The target is peptide deformylase from the Patescibacteria group.

Target sequence: MILPITTYPTPSLFEASEHIDAPFLLRKETQTLIDNMIDTMYADDGIGLAAPQIGKNIQLCVIGRDAFKDHDNPQDTALINPRWEPMSRKKVWDTEGCLSVPKTYGKVRRYKEIRVVAKDRTGKELIFEAKGFLARVIQHEVDHLNGILFIDKAKGIYTV

Starting minibinder: MSEAEKLLEESNSPEEYLEKLKEAGSSLMNMYYLARRLVREMKKEGYKWKELKKALRIIAKAQ

Structure prediction before any mutation:
Amino acid sequence: MILPITTYPTPSLFEASEHIDAPFLLRKETQTLIDNMIDTMYADDGIGLAAPQIGKNIQLCVIGRDAFKDHDNPQDTALINPRWEPMSRKKVWDTEGCLSVPKTYGKVRRYKEIRVVAKDRTGKELIFEAKGFLARVIQHEVDHLNGILFIDKAKGIYTV
Amino acid sequence: MSEAEKLLEESNSPEEYLEKLKEAGSSLMNMYYLARRLVREMKKEGYKWKELKKALRIIAKAQ
């Protein structure tokens, strides 16, 4: 099912998201929401989607398998209660855009390499290293879960 | 010129450009997803390649 995308300046985009406990995660409704978020991400030609972008302020995002192409076991991945820490001081500037801020782009500096800690959709611990484009996507999506849009960090913001 | 911009100037359709970006691999993966979404949005509004190419050039030059 394709869900409506919430756009700037809708208030839910600026709110911190709530922690997901195991009983909530394992509800049929939550599992269906994860599937619908993956469907919605692909329907909009995206590579990541955070739950605030579909109007739900919970600690959930989905990442498309192509982002994992240079990593182990590439698959469409739900991250529950994700957090990350940098693995080095290396940062890279690159252009970002967002489904929730239409036709708007800017340069954002992100850590090149991060360690990610989350739960998978079954509630099992998920720990991995993300590099390059995957690292950028995860940092972007986790920012959404903290009520932060890329335009809050971007330099040289422009519209097309 | 950036690689993204060079590939754009060589392309005669949005589909050709997206394929060239995808074939370039990990170095242009960010640009591929930016371009893919812009193409979708502008096609829905009825824009043709000429207008699309102009908008894509703005993003490609920012690389």

Every structure and outcome here is a model prediction, not an experimental measurement.

Q: What do the binder mutations M29Q, L34S and R40N do to affinity, with the starting design as the reference?

A: They lower predicted affinity sharply. Leu34 nestled against the target's Thr95, Glu96 and Tyr105, whereas serine offers only a backbone hydrogen bond to Tyr105. Asn40 loses target Ala43 and Asp44, and Gln29 loses target Lys69. New hydrogen bonds apparently cannot compensate, though no single mutation can be blamed.

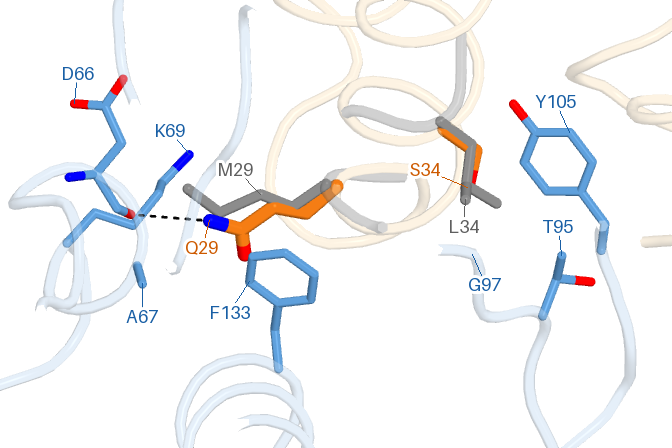
M29Q and L34S near target Asp66, Thr95, Tyr105 and Phe133, with old side chains gray, new ones orange and target residues blue. These views use one predicted model apiece and draw its polar contacts as dashes; the text counts only contacts that most of the models share.

Q: With N30S, Y33F and L38P, is binding stronger or weaker?

A: Much weaker, as modelled. Ser30 still hydrogen-bonds to target Asp94 but misses the Thr95 backbone, and Phe33 cannot hydrogen-bond to target Asp66. Pro38 gives up target Val160 and may also distort the binder's third helix.

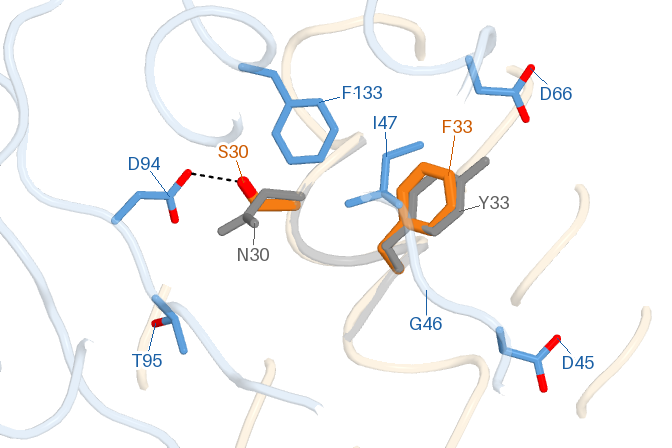
Y33F and N30S beside target Ile47, Asp66, Asp94 and Phe133.

Q: Would a variant with N30H, Y33F and E45S bind better or worse than the reference?

A: Far worse, by prediction. The mutations replace side chains that hydrogen-bond to target Asp94, Thr95 and Asp66 and form a salt bridge with Lys103. The variant cannot be placed reliably, so its new contacts are unknown.

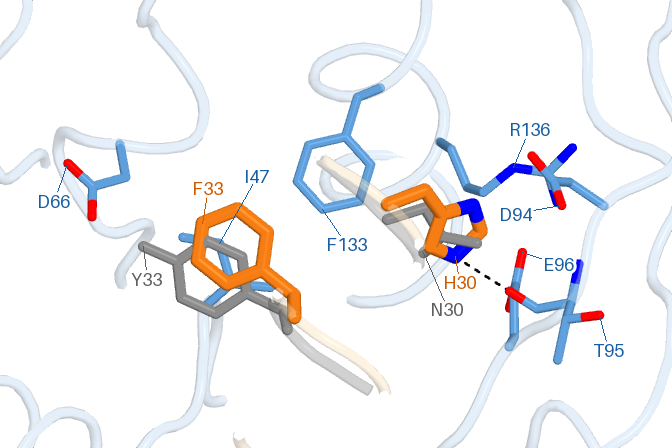
N30H and Y33F near target Asp66, Asp94, Thr95 and Phe133.

Q: Would Y33F with R57K tighten or loosen the grip?

A: Neither, the prediction suggests. Phe33 loses the hydrogen bond to target Asp66, but its ring still rests against Ile47, Asp66 and Phe133, so the hydroxyl looks dispensable. Binder position 57 makes no lasting contact either way. The reference stays.

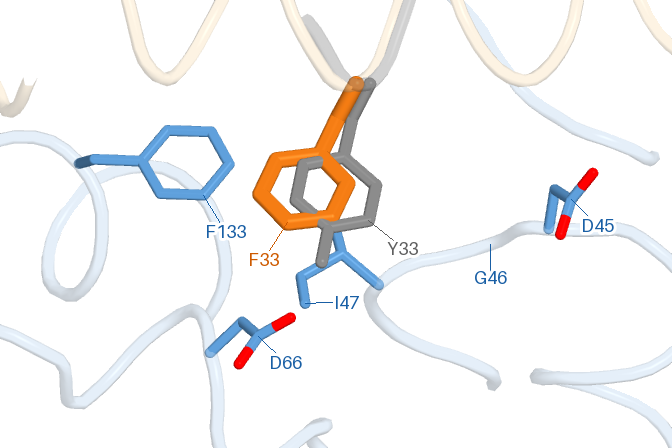
Y33F among target Ile47, Asp66 and Phe133.

Q: Which binds more tightly, the L34A variant or the reference?

A: The reference, by a wide predicted margin. Alanine loses target Thr95 and Glu96 and only grazes Tyr105. A new salt bridge from binder Arg40 to target Asp44 does not rescue it, which suggests that leucine's nonpolar bulk is needed to fill this spot.

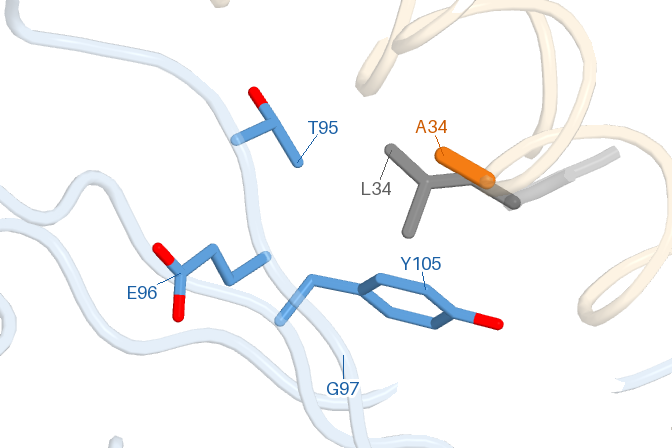
L34A facing target Thr95, Glu96 and Tyr105.

Q: Is N30R better, worse or the same for binding?

A: Far worse in the prediction, with no dependable bound structure. Asn30 hydrogen-bonds to target Asp94 and the Thr95 backbone while touching Phe133. Arginine's charge might seem to suit an aspartate, but it is probably too long to reproduce that arrangement.

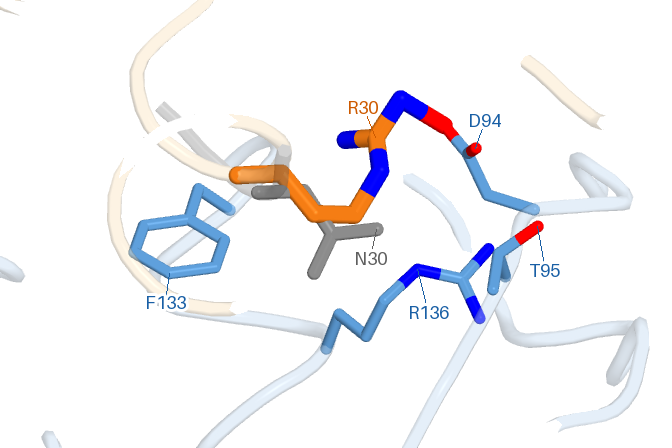
N30R near target Asp94, Thr95, Phe133 and Arg136.

Q: What does A55N do to affinity?

A: It leaves predicted affinity about unchanged. In the binder's fourth helix, Ala55 merely brushes target Val160, while asparagine hydrogen-bonds to Tyr158. Losses elsewhere, including binder Ile58's contact with target Val160, may offset the gain. The mutation is not kept.

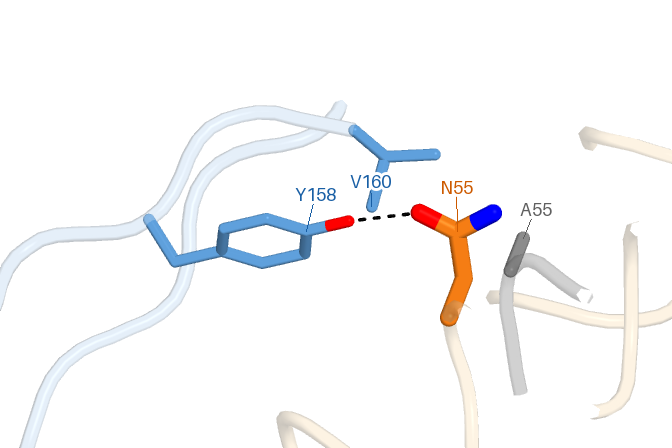
A55N beside target Tyr158 and Val160.

Q: Stronger or weaker: how does a variant with S27E, M29R and A62N bind?

A: Stronger, as computed, and it becomes the reference. Arg29 keeps methionine's contacts with target Lys69 and Phe133, leaves Asp66, and forms a salt bridge with Asp70, which loses its hydrogen bond to binder Ser26. Binder Lys44 also pairs with target Asp44. Glu27 makes no lasting contact, and Asn62 meets target Lys107 and Tyr158 as alanine did. Arg29 is a plausible contributor, but this round does not isolate it.

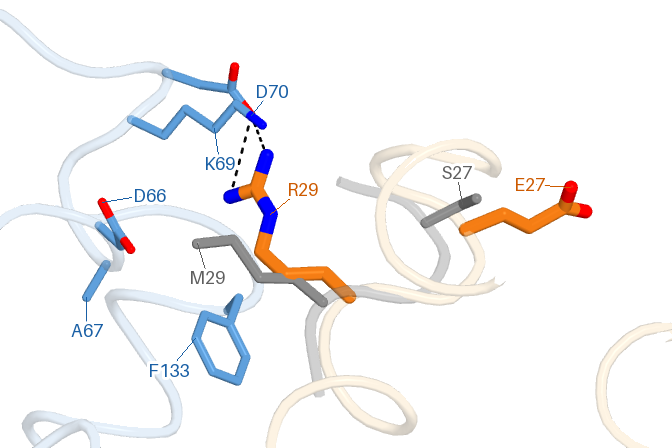
M29R and S27E with target Asp66, Lys69, Asp70 and Phe133.

Q: Would a variant with S26K and E41L bind the target better or worse than the reference?

A: Better than the reference, by prediction, so both mutations carry forward. Lys26, in a binder loop, just reaches target Asp70. Leu41 lies against target Lys103, as glutamate did. Leucine may suit the nonpolar stem of that lysine, but the contacts change too little to explain the gain.

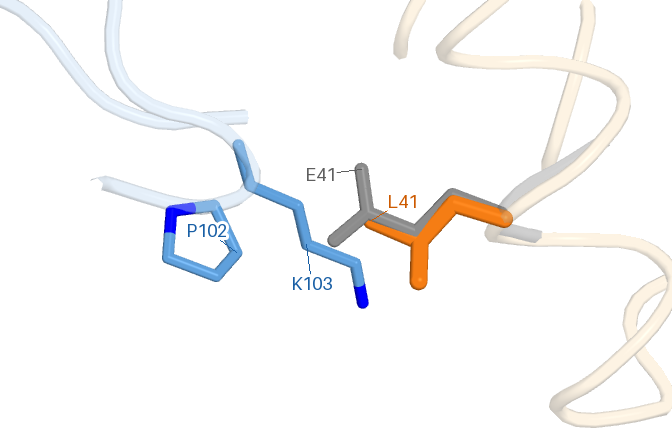
E41L next to target Pro102 and Lys103.

Q: Would R36L, R40E and I59V tighten or loosen the grip?

A: They are predicted to loosen it greatly, leaving no trustworthy pose. Arg36 and Arg40 both formed salt bridges with target Asp45, so removing one charge and reversing the other probably suits this acidic patch poorly. Shortening Ile59, which met target Tyr105 and Val160, may also contribute.

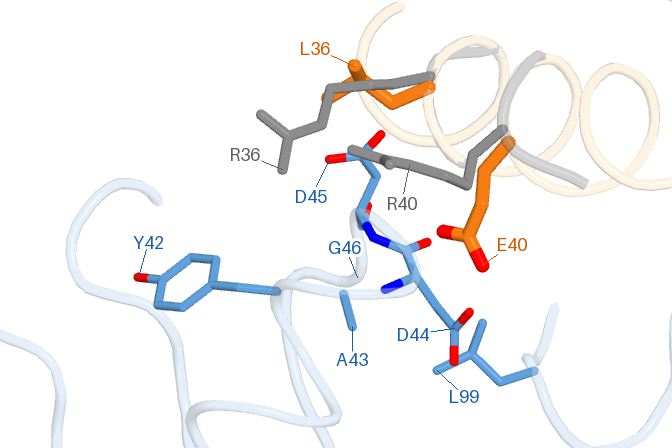
R40E and R36L laid onto the reference pose, near target Asp44 and Asp45.

Q: Compare the E19K variant with the reference: which binds more tightly?

A: Neither; their predictions look equivalent. Position 19, in the binder's second helix, stays off the target with either charge. Binder Arg36 gains a hydrogen bond to the target's Gly46 backbone without evident benefit, and the reference stands.

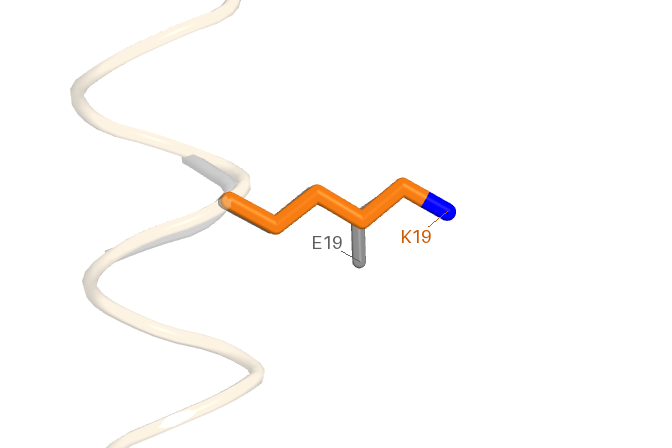
E19K, with no target residue close enough to draw.

Q: Is a variant with L34F, R36Q and R40P better, worse or the same?

A: Much worse in modelled binding, and its placement is uncertain. Both arginines that paired with target Asp45 are gone. Phenylalanine may also crowd leucine's niche beside target Tyr105, and proline may bend the helix, but these effects cannot be separated.

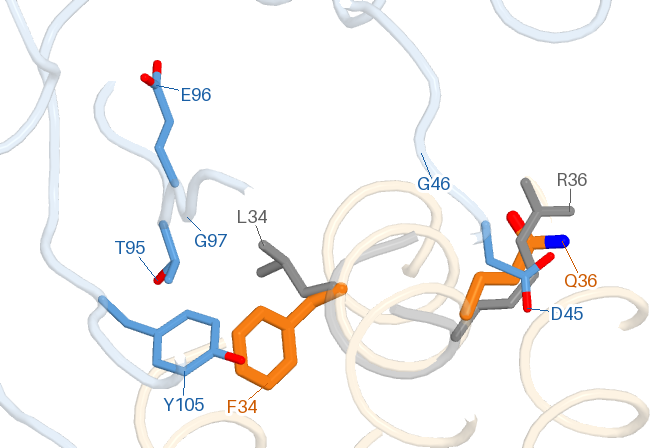
L34F and R36Q laid onto the reference pose, near target Asp45, Thr95, Glu96 and Tyr105.

Q: What does R57E do to affinity for the target?

A: It leaves computed affinity about where it was and is not kept. Neither side chain steadily engages the target, which probably explains why this fourth-helix position tolerates even a charge reversal.

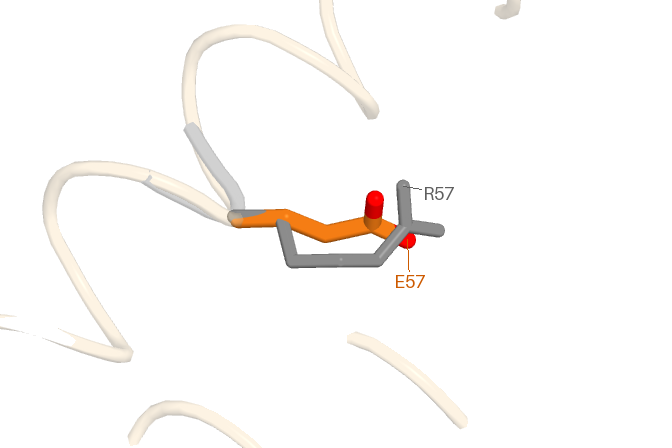
R57E, with no target residue within drawing range.

Q: Is binding with R37P stronger or weaker?

A: Stronger in the prediction, making this the reference. Arg37 touched target Leu99 and hydrogen-bonded to the Gly97 backbone, while proline only skims Asp44, Asp45 and Leu99. Binder Lys44 loses its salt bridge, but binder Arg40 now sits against target Ala43 and hydrogen-bonds to its backbone. Proline usually disrupts helices, so a helpful local adjustment is only a guess; the contacts do not clearly explain the result.

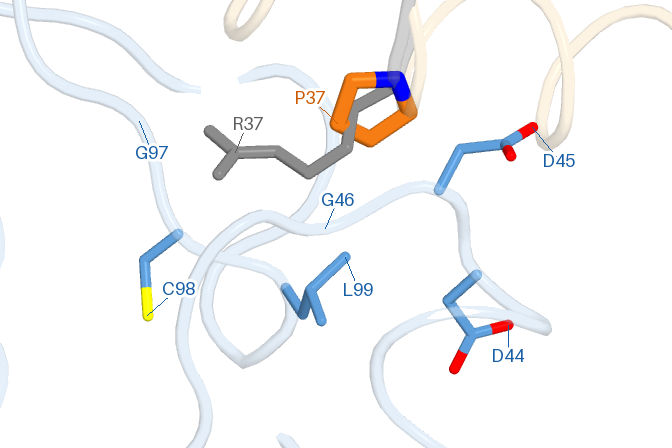
R37P near target Asp44, Asp45, Gly97 and Leu99.

Q: Would a variant with K26P, Y33F and I59V bind better or worse than the reference?

A: Neither; predicted binding is about the same, and none is kept. Pro26 drops a light touch on target Asp70, and Phe33 again keeps its ring contacts without the hydrogen bond. Val59 retains target Tyr105 but loses Val160. That tolerance points to the arginine mutations as the likelier problem in the earlier round containing I59V.

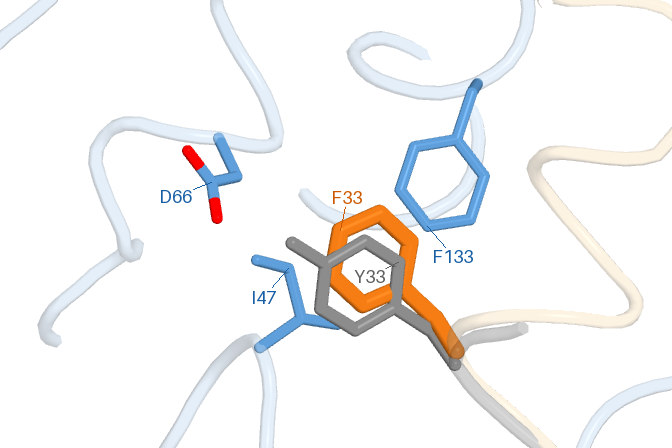
Y33F against target Ile47, Asp66 and Phe133.

Q: Would K26R and I58L tighten or loosen the grip?

A: Neither is expected, so the reference stays. Arg26 turns a glancing contact with target Asp70 into a salt bridge, and Leu58 covers target Tyr158 and Val160 as isoleucine did. The bridge may add little because binder Arg29 already pairs with that aspartate.

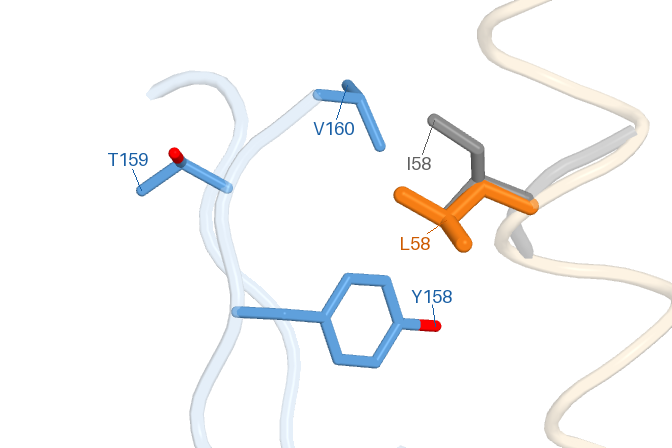
I58L beside target Tyr158 and Val160.

The best design overall carries S26K, S27E, M29R, R37P, E41L and A62N. It is predicted to bind far better than the start, with a confidently modelled interface.

Final sequence: MSEAEKLLEESNSPEEYLEKLKEAGKELRNMYYLARPLVRLMKKEGYKWKELKKALRIIAKNQ

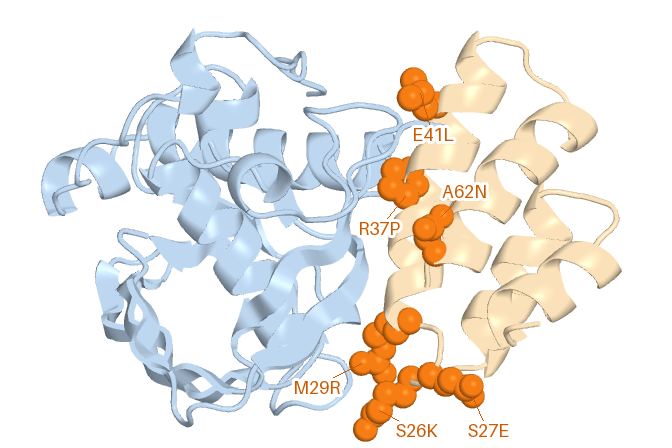
The final complex, with the target pale blue, the binder pale orange and side chains that differ from the start as orange spheres.

The predictions favor an interface carried by the binder's third helix. Position 30 wants asparagine to hydrogen-bond with target Asp94 and Thr95, and position 34 wants leucine against Thr95, Glu96 and Tyr105. Either tyrosine or phenylalanine serves at 33, beside target Ile47 and Phe133. Arginines at 36 and 40 appear to suit the target's acidic Asp44 and Asp45, as one at 29 suits Asp70. Proline is favored at 37, and leucine at 41 at least alongside Lys26. Aliphatic side chains at 38, 58 and 59 cover the target's Tyr105, Tyr158 and Val160 patch.

The same predictions argue against shrinking Leu34 or putting a long side chain at 30 and, from combined mutations only, against stripping positive charge from 36 and 40. They offer little reward for changing charges away from the interface, or for adding a polar contact for its own sake.